Interviewer: The target is a PIN domain-containing protein from Methanobacteriaceae: MIFIDASFIIALVLEKDEFHEKAVKLLSNIMTEDKIITMPMVVETINLIGSCNGGKVGVKIYEYIKDNYTIINYDKLLDESIIHFLKYDGTLSLADSTAVNVMKNQGISEIYSFDSDFDKVDGIIRVH

The starting nanobody is: QVQLQESGGGLVQPGGSLRLSCAASGSIGRFNFVGWYRQAPGKQRELVAAILDYDLTVYADSVKGRFTISRDNAKNTVYLQMNSLKPEDTAVYYCTAKEKGEKTLYWGQGTQVTVSS

Predicted structure:
């Protein structure tokens, strides 16, 4: 099991993204893995892709994520995640804090992300 | 067990075109990933182009705008149209695929593409 951050999916899908080539090179690493993402990060991903490439592309990426990723969403997710948000004094967004929460709860050590803010989190290895 | 067979490689001059084909021994409709990788002598195998689930296409920066990946589910075949070929495109090209729910990629045996004046 691996965690996939919004920045990785955005880089993979948007050809003009600064990290597109890095995401493409990592694609074989993730294709055979169980891929975990949180619902707040799905929202962030689709909002950005939709604003860049239009709503039809946004919907297509949403369907891709839904069928190829395990989306974590439950009533207490934000209540649990706020603890990590406080721990890092808001320097991780609340959305990023949901990733940290799920990774610790499920024993996931690797996050595929181009966001260096995850480097401050103990017990997490950022793959970039 | 799915078998993949590449064809269409060969020798071509710079600026030329080739079309690679990858025939699958079974239905490609069950694949959530099909793609082309290449390996030049002394280099690591690298992704060239892929079709992910929902027909999402992905291209390496080095081939973007010159290469087009496509598939024909009725013929169980994946294609790579290569235009404006450069000497740096010289490599063995491999077809790859993954079935939904599987943890293993299938690979073809490769086809040589040589771009030389």

Designer: All structures and binding effects here are computed estimates that await experimental confirmation.

Interviewer: Numbering each chain sequentially, we begin with Y54M/T104D. In the binder's CDR2, Y54 touches target E63 and Y64 and hydrogen-bonds to D67; in CDR3, T104 grazes target T32. Should I expect a boost in binding?

Designer: No, expect no real change, so the starting design remains the parent we build on. M54 still touches target E63 and Y64 but loses D67, and D104 has no stable contact. That hydrogen bond may be dispensable here.

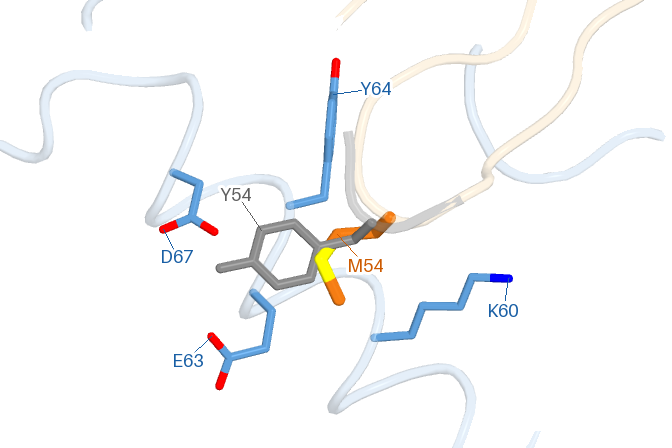
Y54M, with the old side chain gray, the new one orange, and target K60, E63, Y64 and D67 blue. Here and below, any dashes link polar atoms that lie close in one sampled model; the text goes by what most predictions agree on, which may be fewer bonds.

Interviewer: Y54A/V58T changes that tyrosine and CDR2's V58, which rests against target L12. What is the expected effect?

Designer: Essentially none is expected. A54 loses steady contact, while T58 hydrogen-bonds to the backbone of target L12. The two effects might offset each other.

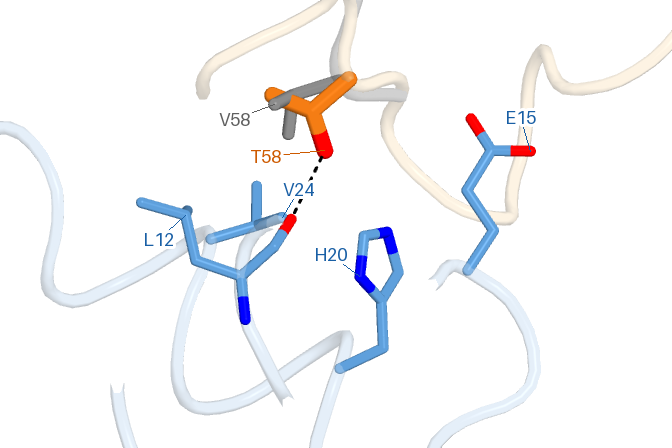
V58T beside target L12, E15, H20 and V24.

Interviewer: L52A/Y54R pairs another tyrosine swap with one at CDR2's L52, which lies against target M31 and Y64. Could it give a tighter hold?

Designer: No, the predicted hold is far looser. No reliable bound arrangement emerges, so I cannot describe contacts. Alanine may leave a hydrophobic gap, though the arginine could contribute.

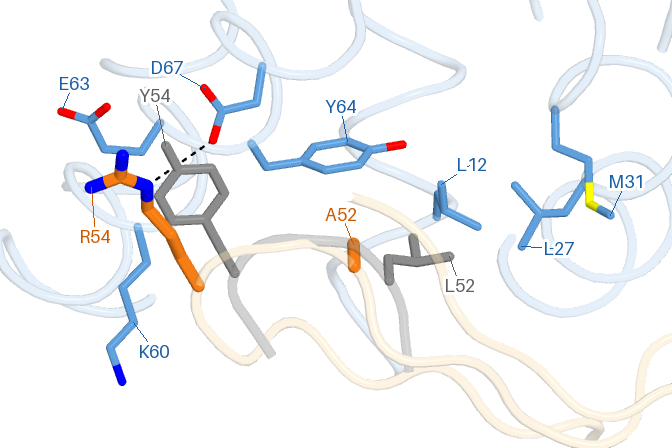
L52A/Y54R with target L27, M31, E63, Y64 and D67.

Interviewer: In D53T/K103R, CDR2's D53 touches target Y64 and hydrogen-bonds to N68, near the similarly charged D67. CDR3's K103 skims target T32 and D34. Does this weaken or strengthen binding?

Designer: Neither; predicted binding is steady. T53 keeps only target Y64, and R103 forms salt bridges with target E33 and D34. Better charge matching may balance the lost hydrogen bond.

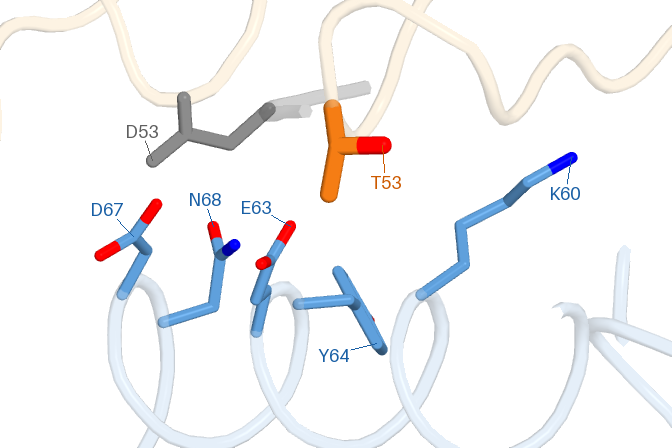
D53T near target Y64, D67 and N68.

Interviewer: N32Y/F33L alters CDR1, where N32 hydrogen-bonds to target N68 and F33 covers target L27 and M31. Is it worth pursuing?

Designer: No, it is predicted to bind worse. Y32 leans on target D67 and N68 without the hydrogen bond, and L33 keeps target M31 but loses L27. Leucine may span that nonpolar patch less well than a ring.

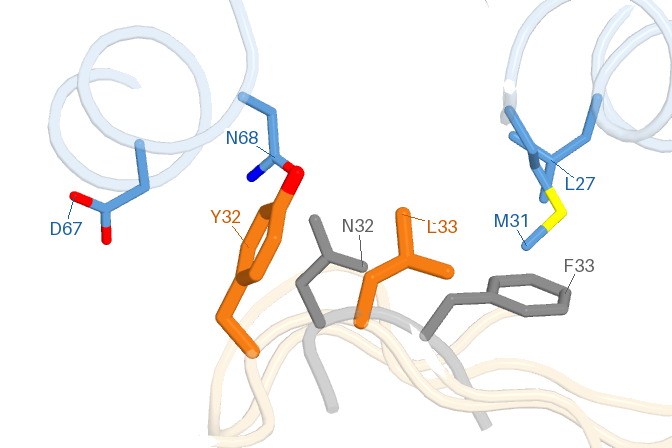
N32Y/F33L with target L27, M31, D67 and N68.

Interviewer: L52F/Y59F enlarges the leucine on target M31 and Y64, and changes CDR2's Y59, whose backbone hydrogen-bonds to target H20. Should I expect a boost?

Designer: No, expect a decline. F59 preserves the backbone bond and F52 adds target L27, but binder D53 loses target Y64 and binder L56 loses target K60. The bulkier ring may displace its neighbours.

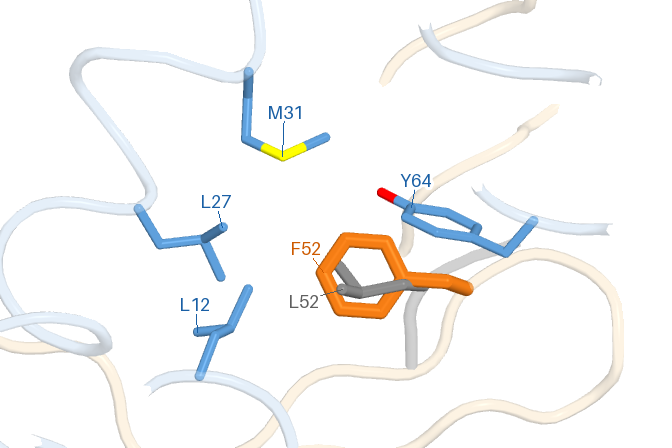
L52F among target L12, L27, M31 and Y64.

Interviewer: V58N/K98V replaces the valine on target L12 and CDR3's K98, which lies along target M31 and T32. What effect is expected?

Designer: Binding should stay about level in the prediction. N58 hydrogen-bonds to target L12's backbone and reaches V24 and L27, while V98 retains only target M31. Position 58 seems to tolerate small polar residues.

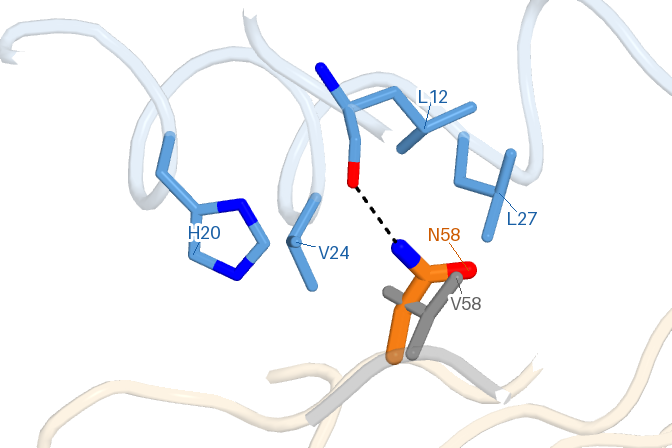
V58N with target L12, H20, V24 and L27.

Interviewer: N32D/K100H changes the asparagine bonded to target N68 and CDR3's K100, which brushes target D67. Could the hold tighten?

Designer: Yes, a tighter hold is predicted, and this becomes the parent. D32 only grazes target N68, and H100 lightly touches target D67 and N68. These contacts do not explain the gain, and neither swap can be credited alone.

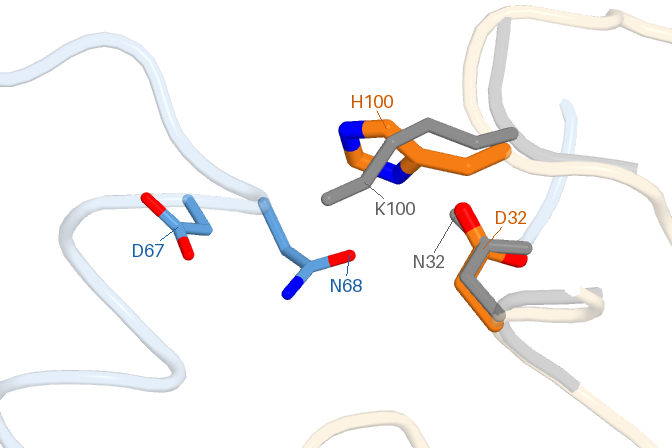
N32D/K100H beside target D67 and N68.

Interviewer: On that parent, Y54I/V58I replaces the tyrosine on target E63, Y64 and D67 and the valine on target L12. Does binding weaken or strengthen?

Designer: It weakens in the prediction. I58 still meets target L12, but I54 has no lasting contact, and binder D53 loses target N68. Branched isoleucine at 54 may shift the loop, since alanine also loses contact there without a net penalty.

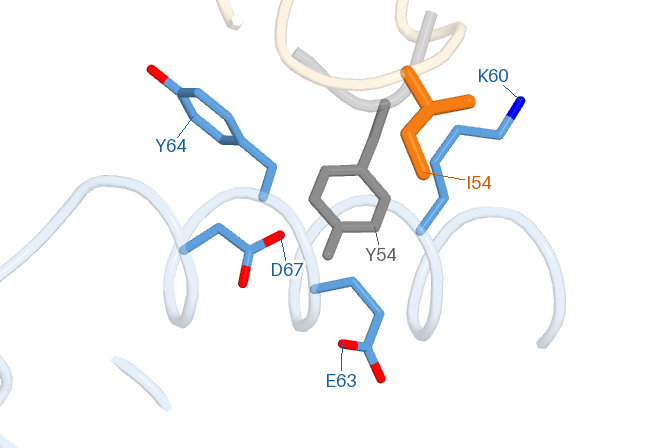
Y54I with target K60, E63, Y64 and D67.

Interviewer: D53T/L56I changes the aspartate on target Y64 and N68, plus CDR2's L56, which nestles against target K60, I61 and Y64. Is this variant worth pursuing?

Designer: No, its computed binding is worse. I56 keeps the same partners. T53 hydrogen-bonds to target N68 but leaves Y64, and binder L52 loses the contact with target L27 that it has in this parent. CDR2 may sit less snugly.

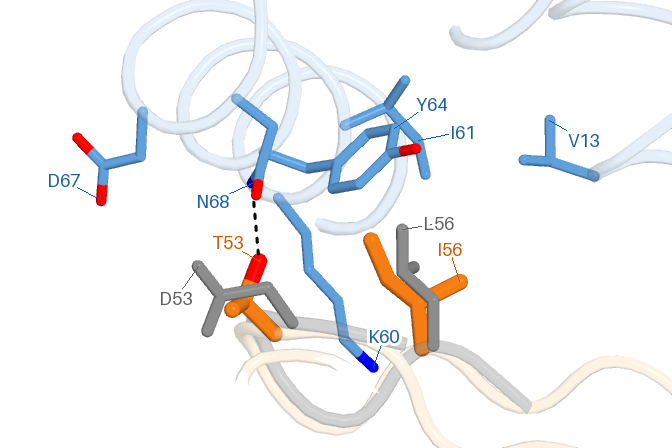
D53T/L56I with target K60, I61, Y64, D67 and N68.

Interviewer: F33M/D53S replaces that same aspartate and the ring on target L27 and M31. Is a boost likely?

Designer: No, a decline is expected. M33 loses target L27, as leucine does, and S53 keeps only the bond to target N68. Target D67 loses its hydrogen bond with binder Y54, pairs with binder R30 and sits near the like-charged binder D32. Reduced packing is a plausible cause.

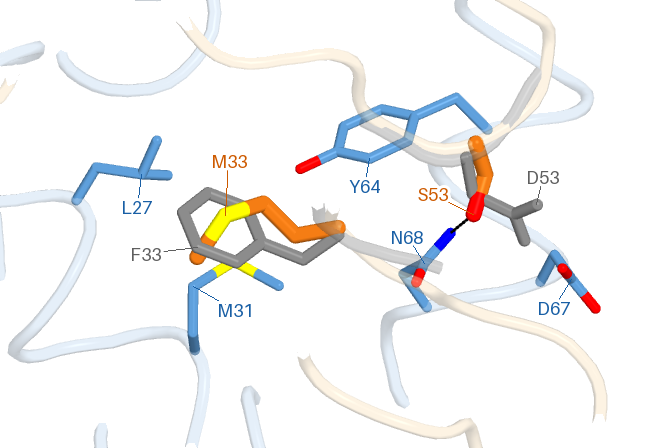
F33M/D53S with target L27, M31, Y64, D67 and N68.

Interviewer: L56Y/T104D changes the leucine on target K60, I61 and Y64 and the threonine skimming target T32. What is the expected effect?

Designer: It is expected to diminish binding greatly. Y56 hydrogen-bonds to target V13's backbone but loses Y64, while D104 remains marginal. Because T104D also appears in a neutral round, I suspect tyrosine is too large for this spot.

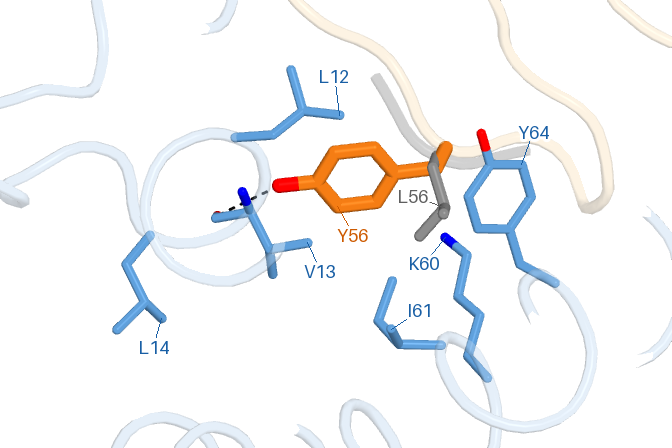
L56Y among target V13, K60, I61 and Y64.

Interviewer: Y54R/K98Y replaces the tyrosine on target E63, Y64 and D67 and the lysine on target M31 and T32. Could it grip more tightly?

Designer: No, the modelled grip is looser. R54 forms salt bridges with target E63 and D67 but leaves Y64, and Y98 keeps the lysine's partners. Binder D53 again loses target N68. Salt bridges compete with water and may not repay those losses.

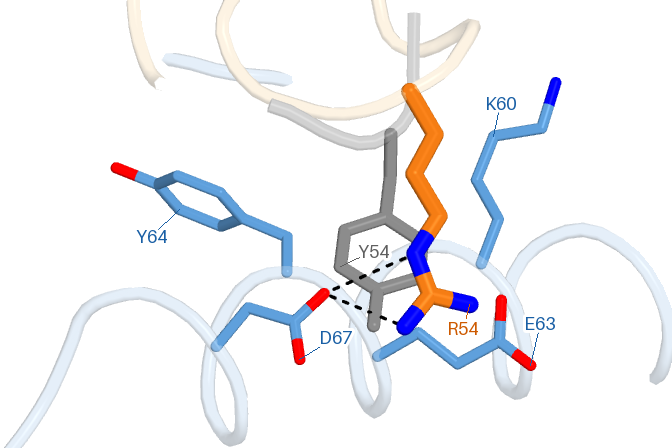
Y54R beside target K60, E63, Y64 and D67.

Interviewer: In F31P/K103R, CDR1's F31 has no stable target contact, while K103 in this parent forms a salt bridge with target D34. Does this strengthen or weaken binding?

Designer: Neither; computed binding stays similar, and the parent stands. P31 makes no lasting contact either, and R103 keeps the bridge, so the interface probably changes little.

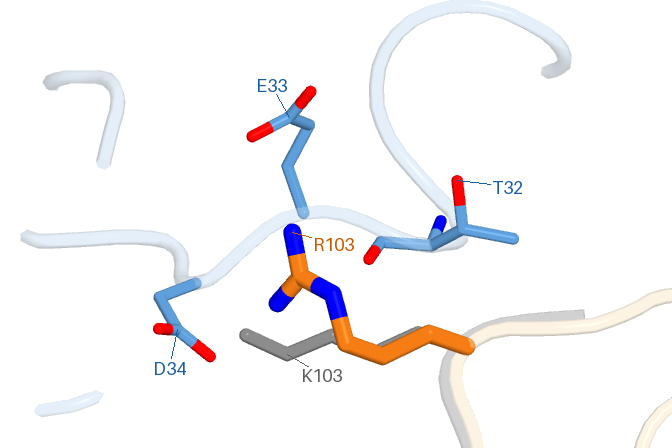
K103R with target T32, E33 and D34.

Interviewer: L52M/D53M changes the leucine now on target L27, M31 and Y64 and the aspartate on target Y64 and N68. Is it worth pursuing?

Designer: No, it is predicted to bind far worse. M52 loses target M31, and M53 touches only target D67. Flexible methionines may seat the loop poorly, and the hydrogen bond to target N68 is gone.

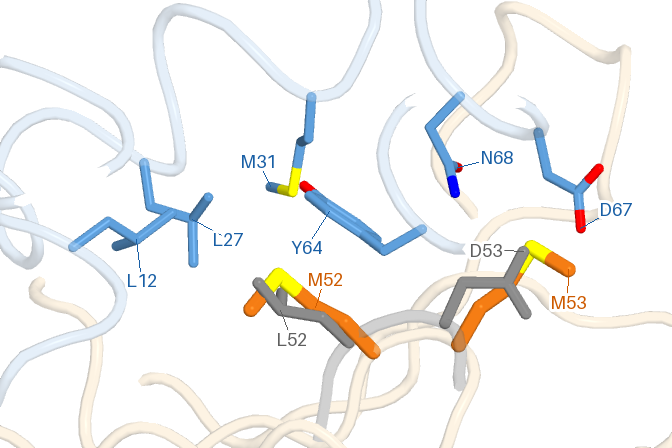
L52M/D53M with target L27, M31, Y64, D67 and N68.

Interviewer: L56I/T104V revisits the leucine on target K60, I61 and Y64 and the threonine grazing target T32. Should I expect a boost?

Designer: Yes, a boost is predicted, making this the parent. Both new residues keep the old partners, so contacts offer no explanation. L56I also appears in an unfavorable pair with D53T, which suggests the accompanying swap matters, but neither is isolated.

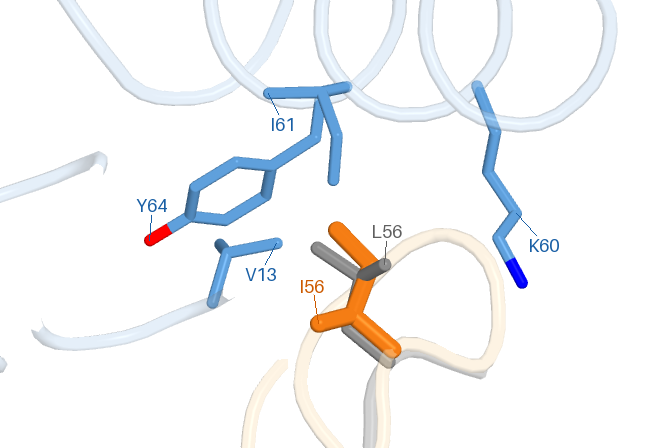
L56I beside target V13, K60, I61 and Y64.

Interviewer: Which design is best overall?

Designer: The one carrying N32D/L56I/K100H/T104V, predicted to bind far better than the start: QVQLQESGGGLVQPGGSLRLSCAASGSIGRFDFVGWYRQAPGKQRELVAAILDYDITVYADSVKGRFTISRDNAKNTVYLQMNSLKPEDTAVYYCTAKEHGEKVLYWGQGTQVTVSS

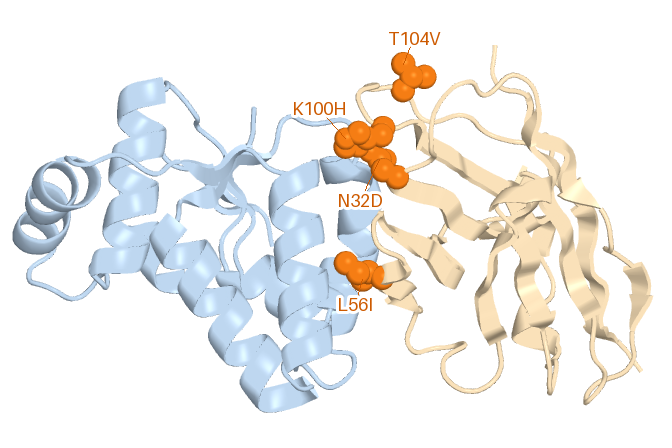
The final complex, with the target pale blue, the binder pale orange and the side chains changed by N32D/L56I/K100H/T104V as orange spheres.

Interviewer: What does this target want from a binder?

Designer: The predictions favor closely fitted nonpolar side chains on its helices: aromatic F33 on target L27 and M31, leucine at 52 on target L27 and Y64, and isoleucine or leucine at 56 on target K60, I61 and Y64. Alongside them, binder D53 and Y54 touch target Y64 and hydrogen-bond to target N68 and D67, respectively, though both tolerate some swaps.

Further out, they favor valine or a small polar residue at 58 against target L12, and a positive residue at 103 near target D34. The binder's framework Y37 and L47 rest on target S28 and V24. Binder D32, H100 and V104 are worth keeping, although their roles are unclear.

Since every swap comes paired, the cautions are inferences: the predictions disfavor removing the ring at 33, reshaping 52, putting methionine at 53 or a bulky ring at 56, and trading packing at 54 for salt bridges.